Researcher: The target is an FCD domain-containing protein from Gammaproteobacteria.

Target sequence: GEVAFAAVRVDELLLARANMEAMLVSLAIARGGDEWEADVLAKAHLLSKLEACDASEKMLDEWDLRHQAFHTAIVAGCGSYYLLQMRERLFDLAARYRFIWLRRT

Starting nanobody, numbered sequentially: QVQLVESGGGSVQAGGSLRLSCAASGRTFGIVAVAWFRQAPGKERENVAVIVIEPGLTYYAESVKGRFTISRDNAKNTVYLQMNSLKPEDTAVYYCAASLDGWSKVRRPESYYYWGQGTQVTVSS

Modeller: All structures and binding effects here are computed, not measured.

Researcher: Were the binder to carry D101Y in CDR3, how would it fare against the starting design?

Modeller: Likely worse. Aspartate hydrogen-bonds to target H71. Tyrosine trades that for bonds to target R17 and E21 and contact with H67 and F91, but binder V106 loses its backbone bond to target D64. The bulky ring may displace the loop. The starting design remains the current lead.

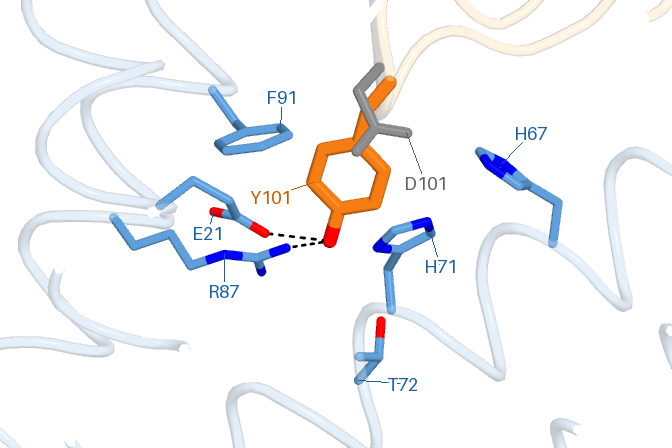
D101Y, with the old binder overlaid on the new pose, showing the old side chain in gray, the new in orange, and target residues including E21, H67, H71 and F91 in blue. Only one of the repeated predictions is pictured each time, with dashes for its possible hydrogen bonds; the text goes by what most predictions agree on, which may be fewer bonds.

Researcher: With R107N in CDR3, is binding tightened or loosened?

Modeller: Seemingly neither, in the model. Arginine forms salt bridges with target E57 and D61. Asparagine gives those up but hydrogen-bonds to E57 and still touches target L60, so the charge looks dispensable. Arginine stays.

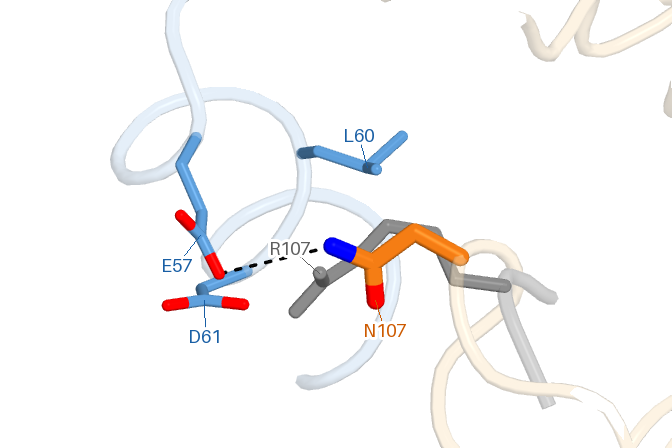
R107N beside target E57, L60 and D61.

Researcher: Is the S111Y variant, also in CDR3, expected to keep, gain or lose binding?

Modeller: Likely to gain. Serine has no lasting contact, whereas tyrosine reaches target A95, whose small nonpolar side chain suits an aromatic cover. Binder S104 also gains hydrogen bonds to target D64 and H67, and binder R108 no longer crowds the like-charged target R98. Any of these could contribute. S111Y joins the current lead.

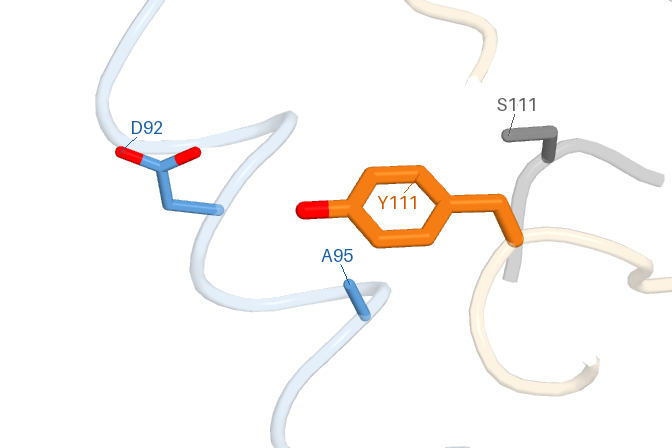
S111Y beside target D92 and A95.

Researcher: Does E54D in CDR2 help or hurt?

Modeller: Neither, by prediction. Both acids only graze target W63, so shortening the side chain changes little. It is not kept.

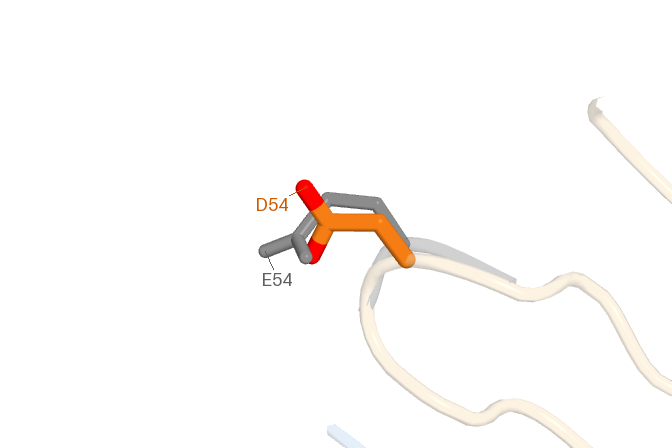
E54D, with no target residue close enough to draw.

Researcher: How would Y113D in CDR3 fare against the current lead?

Modeller: Likely better. Tyrosine lies against target L14, A94 and R98. Aspartate keeps the L14 contact and a backbone hydrogen bond to R98, and adds a salt bridge with target R17. Pairing that positive charge seems worth more than the ring. Y113D is carried forward.

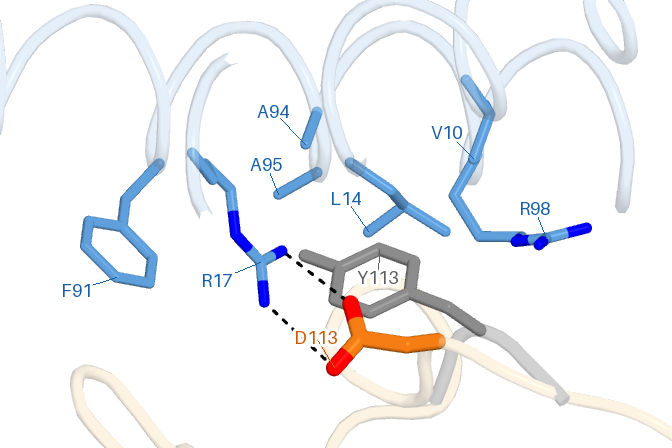
Y113D among target L14, R17, A94 and R98.

Researcher: With Y59W in CDR2 plus V106M and E110K in CDR3, does binding tighten or loosen?

Modeller: It loosens greatly in the prediction. Tyrosine touches target S56, E57 and L60 and hydrogen-bonds to E57; tryptophan retains only L60. Methionine preserves valine's contacts, and lysine still meets target A95 and F99, though it brings positive charge near target R98. Binder D101 also loses its bonds to target H67 and H71. No single swap can be blamed, and all are dropped.

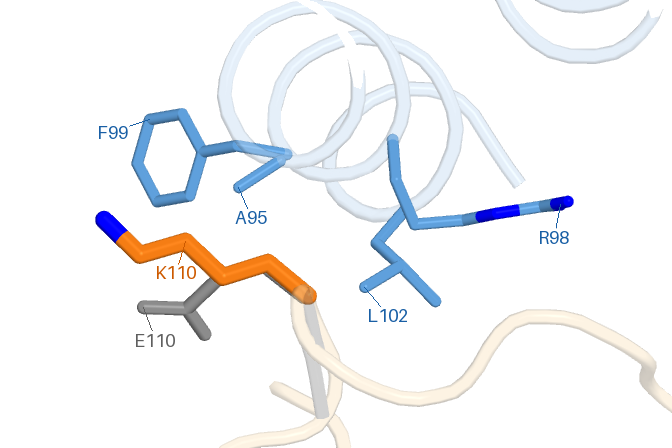
E110K beside target A95, R98, F99 and L102.

Researcher: On the present lead, should E54D keep, gain or lose binding?

Modeller: It is expected to keep it. Either acid again merely brushes target W63, and glutamate stays.

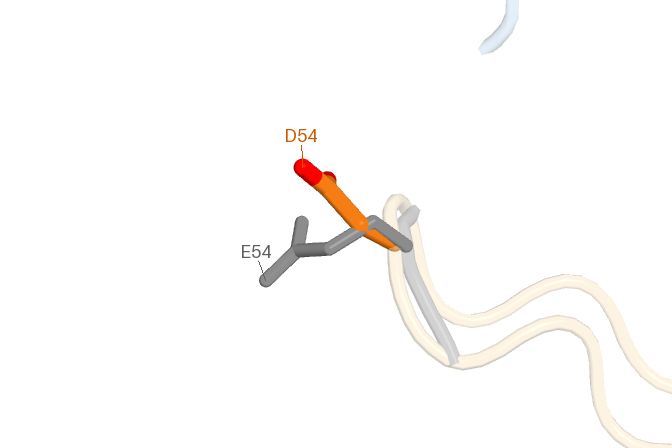
E54D, with no target residue within drawing range.

Researcher: Does W103F in CDR3 help or hurt?

Modeller: Neither, as modelled. Tryptophan rests against target Q68, E88 and F91, and phenylalanine gives up only E88. The smaller ring appears sufficient, but the current lead is unchanged.

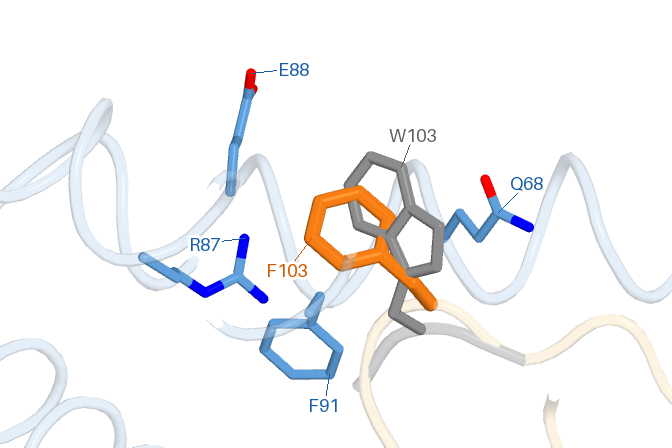
W103F beside target Q68, R87, E88 and F91.

Researcher: Were the binder to carry E54S, how would it compare?

Modeller: Likely on par. Serine skims target W63 just as glutamate does, suggesting that the charge does little here. The swap is not adopted.

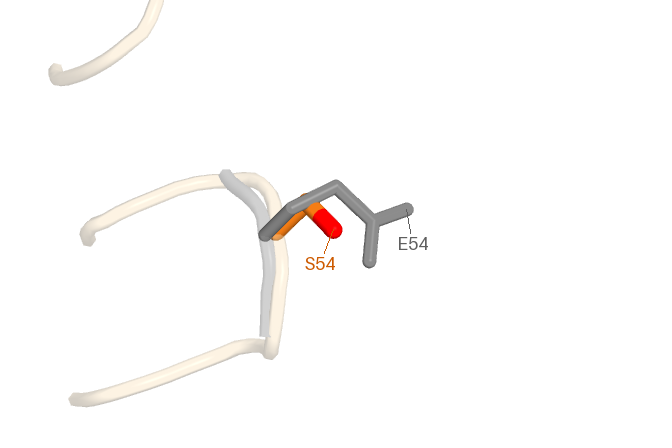
E54S, with no target residue near enough to show.

Researcher: With L57V in CDR2 plus G102R and Y114R in CDR3, is binding tighter or looser?

Modeller: Much looser, by the look of the model. Leucine sits against target A55, L60 and W63, while the shorter valine meets only E51. Binder T58 also shifts its backbone pairing away from target C53. Arginine 102 reaches target E21, H71 and F91, which glycine hardly engages, and arginine 114 exchanges contact with target L14 for a salt bridge to D11. The disturbed CDR2 may outweigh those additions, though the swaps cannot be separated. None is kept.

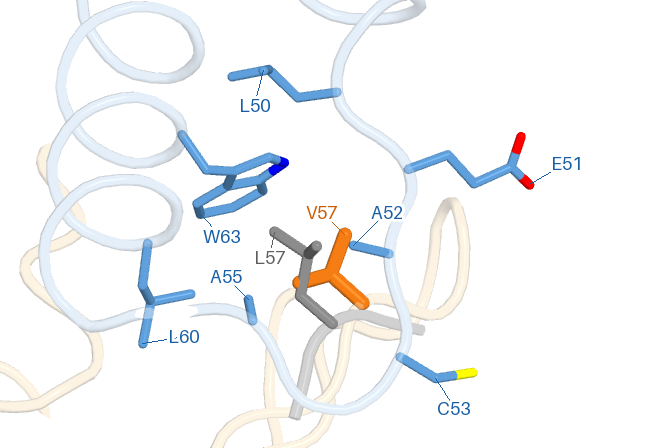
L57V near target E51, A55, L60 and W63.

Researcher: Are L100I, G102L and P109N, all in CDR3, expected to keep, gain or lose binding?

Modeller: Likely to lose. Position 100 stays marginal to target R17, and asparagine touches target L102 as proline does. The leucine replacing glycine settles against target E21, H71 and F91, while binder D101 leaves target H67 and H71 for R17 and F91. Crowding, or losing proline's rigidity, could be responsible. The current lead holds.

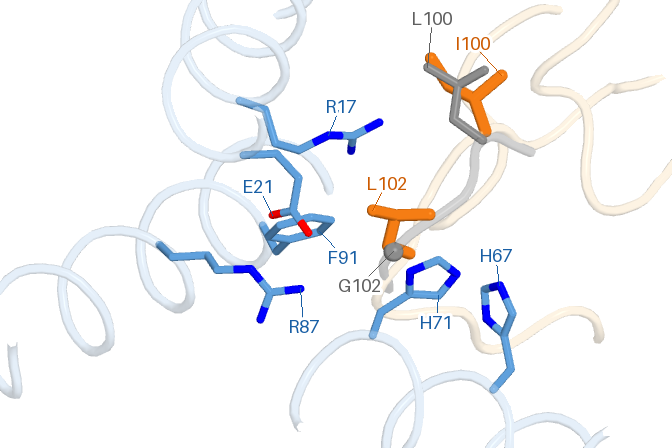
G102L and L100I near target R17, E21, H71 and F91.

Researcher: Do L57F, W103R and V106I together help or hurt?

Modeller: They are predicted to hurt. Phenylalanine spreads along target L50 to C53 and reaches M59, but loses L60. Arginine swaps tryptophan's contact with target Q68 for salt bridges to E88 and D92, and isoleucine behaves like valine. Binder V32 and P55 lose contact with target W63 and L50, respectively. The contacts leave the cause unclear, and the set is discarded.

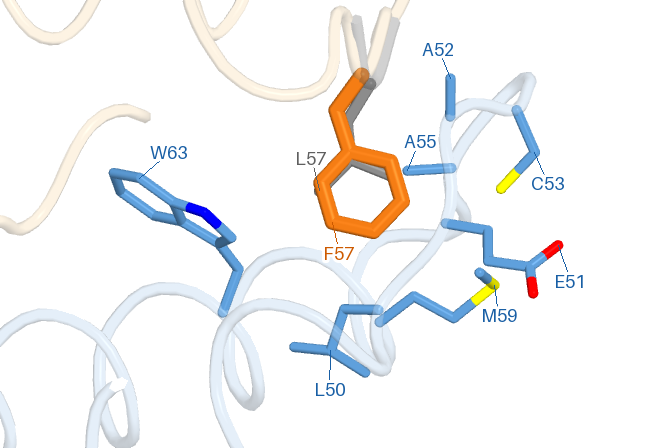
L57F beside target L50, E51, A52, C53, A55, M59 and W63.

Researcher: How would V52D, G56S and T58K, all in CDR2, fare against the current lead?

Modeller: Likely far worse, and the binder adopts a different pose. Valine rests on target W63, whereas aspartate bonds to target H67 and H71 instead. Serine loses glycine's faint contact with target A52 and C53. Threonine pairs its backbone with target C53 and A55, but lysine finds no stable partner. A charge at a hydrophobic contact is a plausible cause, though it is not isolated. All are dropped.

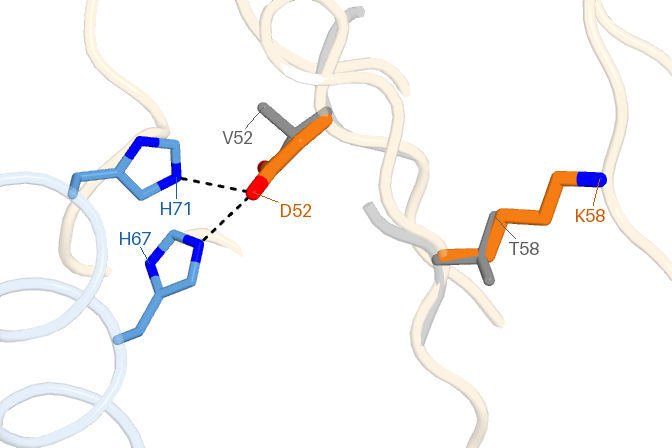
V52D and T58K, with the old binder overlaid on the new pose, shown with target H67 and H71.

Researcher: With E54V, G102S and W103V, does binding tighten or loosen?

Modeller: The prediction has it loosening sharply. Valine 54 gains a backbone bond to target W63, and serine bonds to target E21 and R87. But valine 103 scarcely reaches target F91, which tryptophan covers, and binder T58 loses its backbone pairing with target C53. Losing the ring may matter, although the companion swaps cloud that reading. The current lead stands.

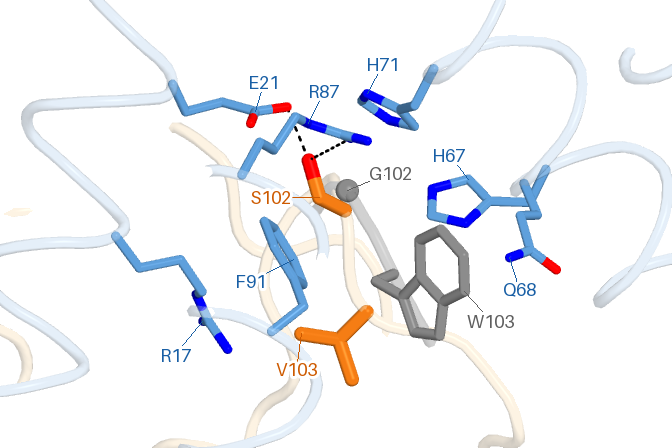
G102S and W103V near target E21, Q68, R87 and F91.

Researcher: Is Y112F in CDR3 expected to keep, gain or lose binding?

Modeller: Likely to keep it. Both residues sit at the fringe of target R98, so the hydroxyl seems unimportant. Tyrosine stays.

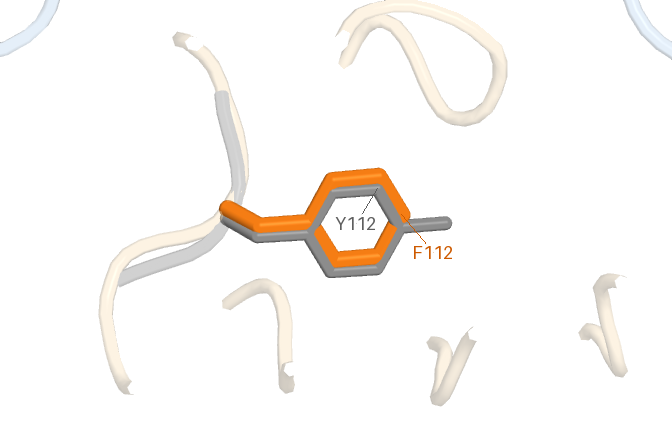
Y112F, with no target residue close enough to draw.

Researcher: Do T58R, D101N and W103F together help or hurt?

Modeller: They help, in the model. Arginine retains the backbone pairing with target C53 and A55 and replaces threonine's hydrogen bond to target D54 with a salt bridge. Asparagine gives up aspartate's bonds to target H67 and H71 to lie against R17 and F91, so those bonds appear replaceable. Phenylalanine keeps target Q68 and F91. Since W103F alone is neutral, the gain probably involves the other swaps, but neither can claim it individually. All three enter the current lead.

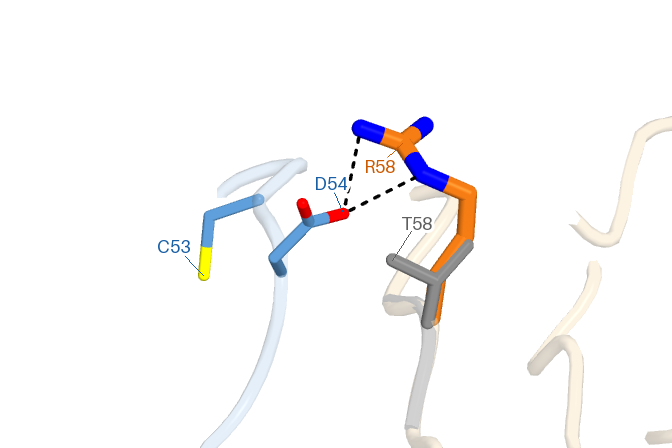
T58R beside target C53 and D54.

Researcher: Were the binder to carry E110D, how would it fare?

Modeller: Likely worse. Glutamate lies along target A95, R98 and F99, while aspartate only just reaches A95. The charge is the same, so the lost length probably matters. Binder N101 also loses target R17, and binder S104 loses target W63. Glutamate stays.

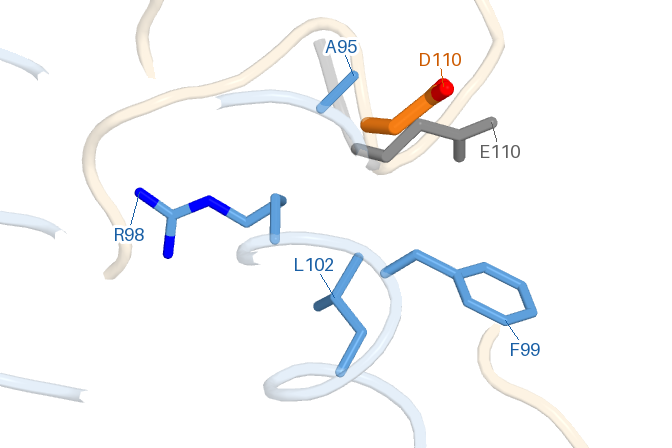
E110D beside target A95, R98, F99 and L102.

Researcher: With R107K, is binding tightened or loosened?

Modeller: Seemingly neither, as computed. Lysine keeps the salt bridge to target E57 and the contact with L60, losing the bridge to D61. This fits the tolerance seen with asparagine, and arginine remains.

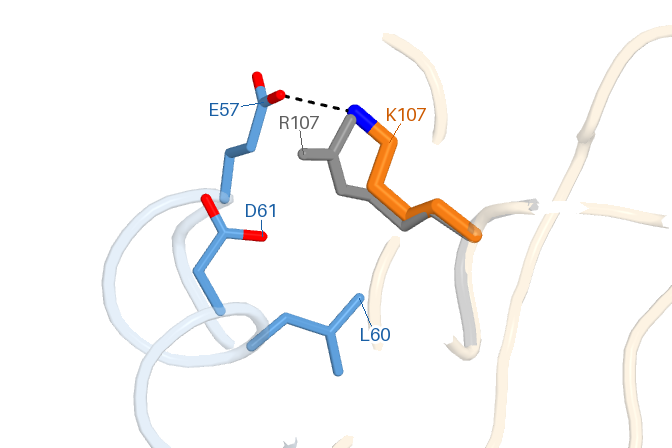
R107K beside target E57, L60 and D61.

Researcher: Which design comes out best overall?

Modeller: The one carrying T58R, D101N, W103F, S111Y and Y113D. It is predicted to bind far better than the start, with a confidently modelled interface.

Final sequence: QVQLVESGGGSVQAGGSLRLSCAASGRTFGIVAVAWFRQAPGKERENVAVIVIEPGLRYYAESVKGRFTISRDNAKNTVYLQMNSLKPEDTAVYYCAASLNGFSKVRRPEYYDYWGQGTQVTVSS

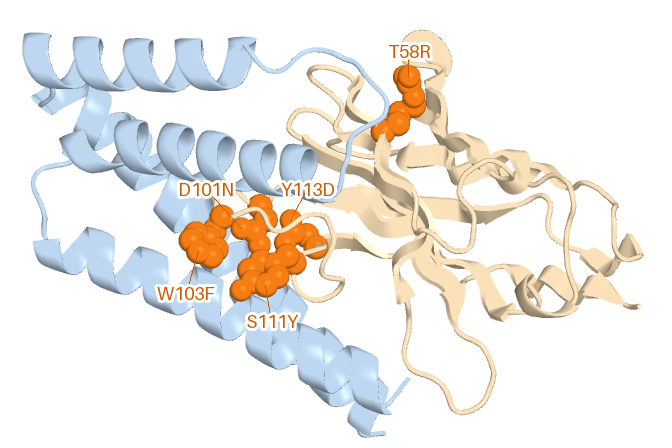
The final complex, with the target pale blue, the binder pale orange, and side chains that differ from the start as orange spheres.

Researcher: What does this target want from a binder?

Modeller: The predictions favor hydrophobic cover around target L60 and W63, supplied by binder V32, V50, V52, L57, Y59 and V106. Alongside it, binder 58 pairs its backbone with target C53 and A55, and arginine there complements target D54. Binder S104 supplies a small polar side chain for target D64 and H67.

Further along CDR3, they favor an aromatic ring at 103 against target F91, tyrosine at 111 over target A95, and aspartate at 113 facing target R17. Glutamate's length suits 110, beside target R98 and F99, while framework R45 and W115 cover target L102. Binder 54, 107 and 112 tolerate the single swaps tried.

They disfavor tyrosine at 101 and aspartate at 110. Replacing G102, changing L57, shrinking 103 to valine or charging 52 also warrants caution, though each appears only within losing combinations. Above all, avoid adding contacts at the expense of the CDR2 backbone pairing and the cover around target W63.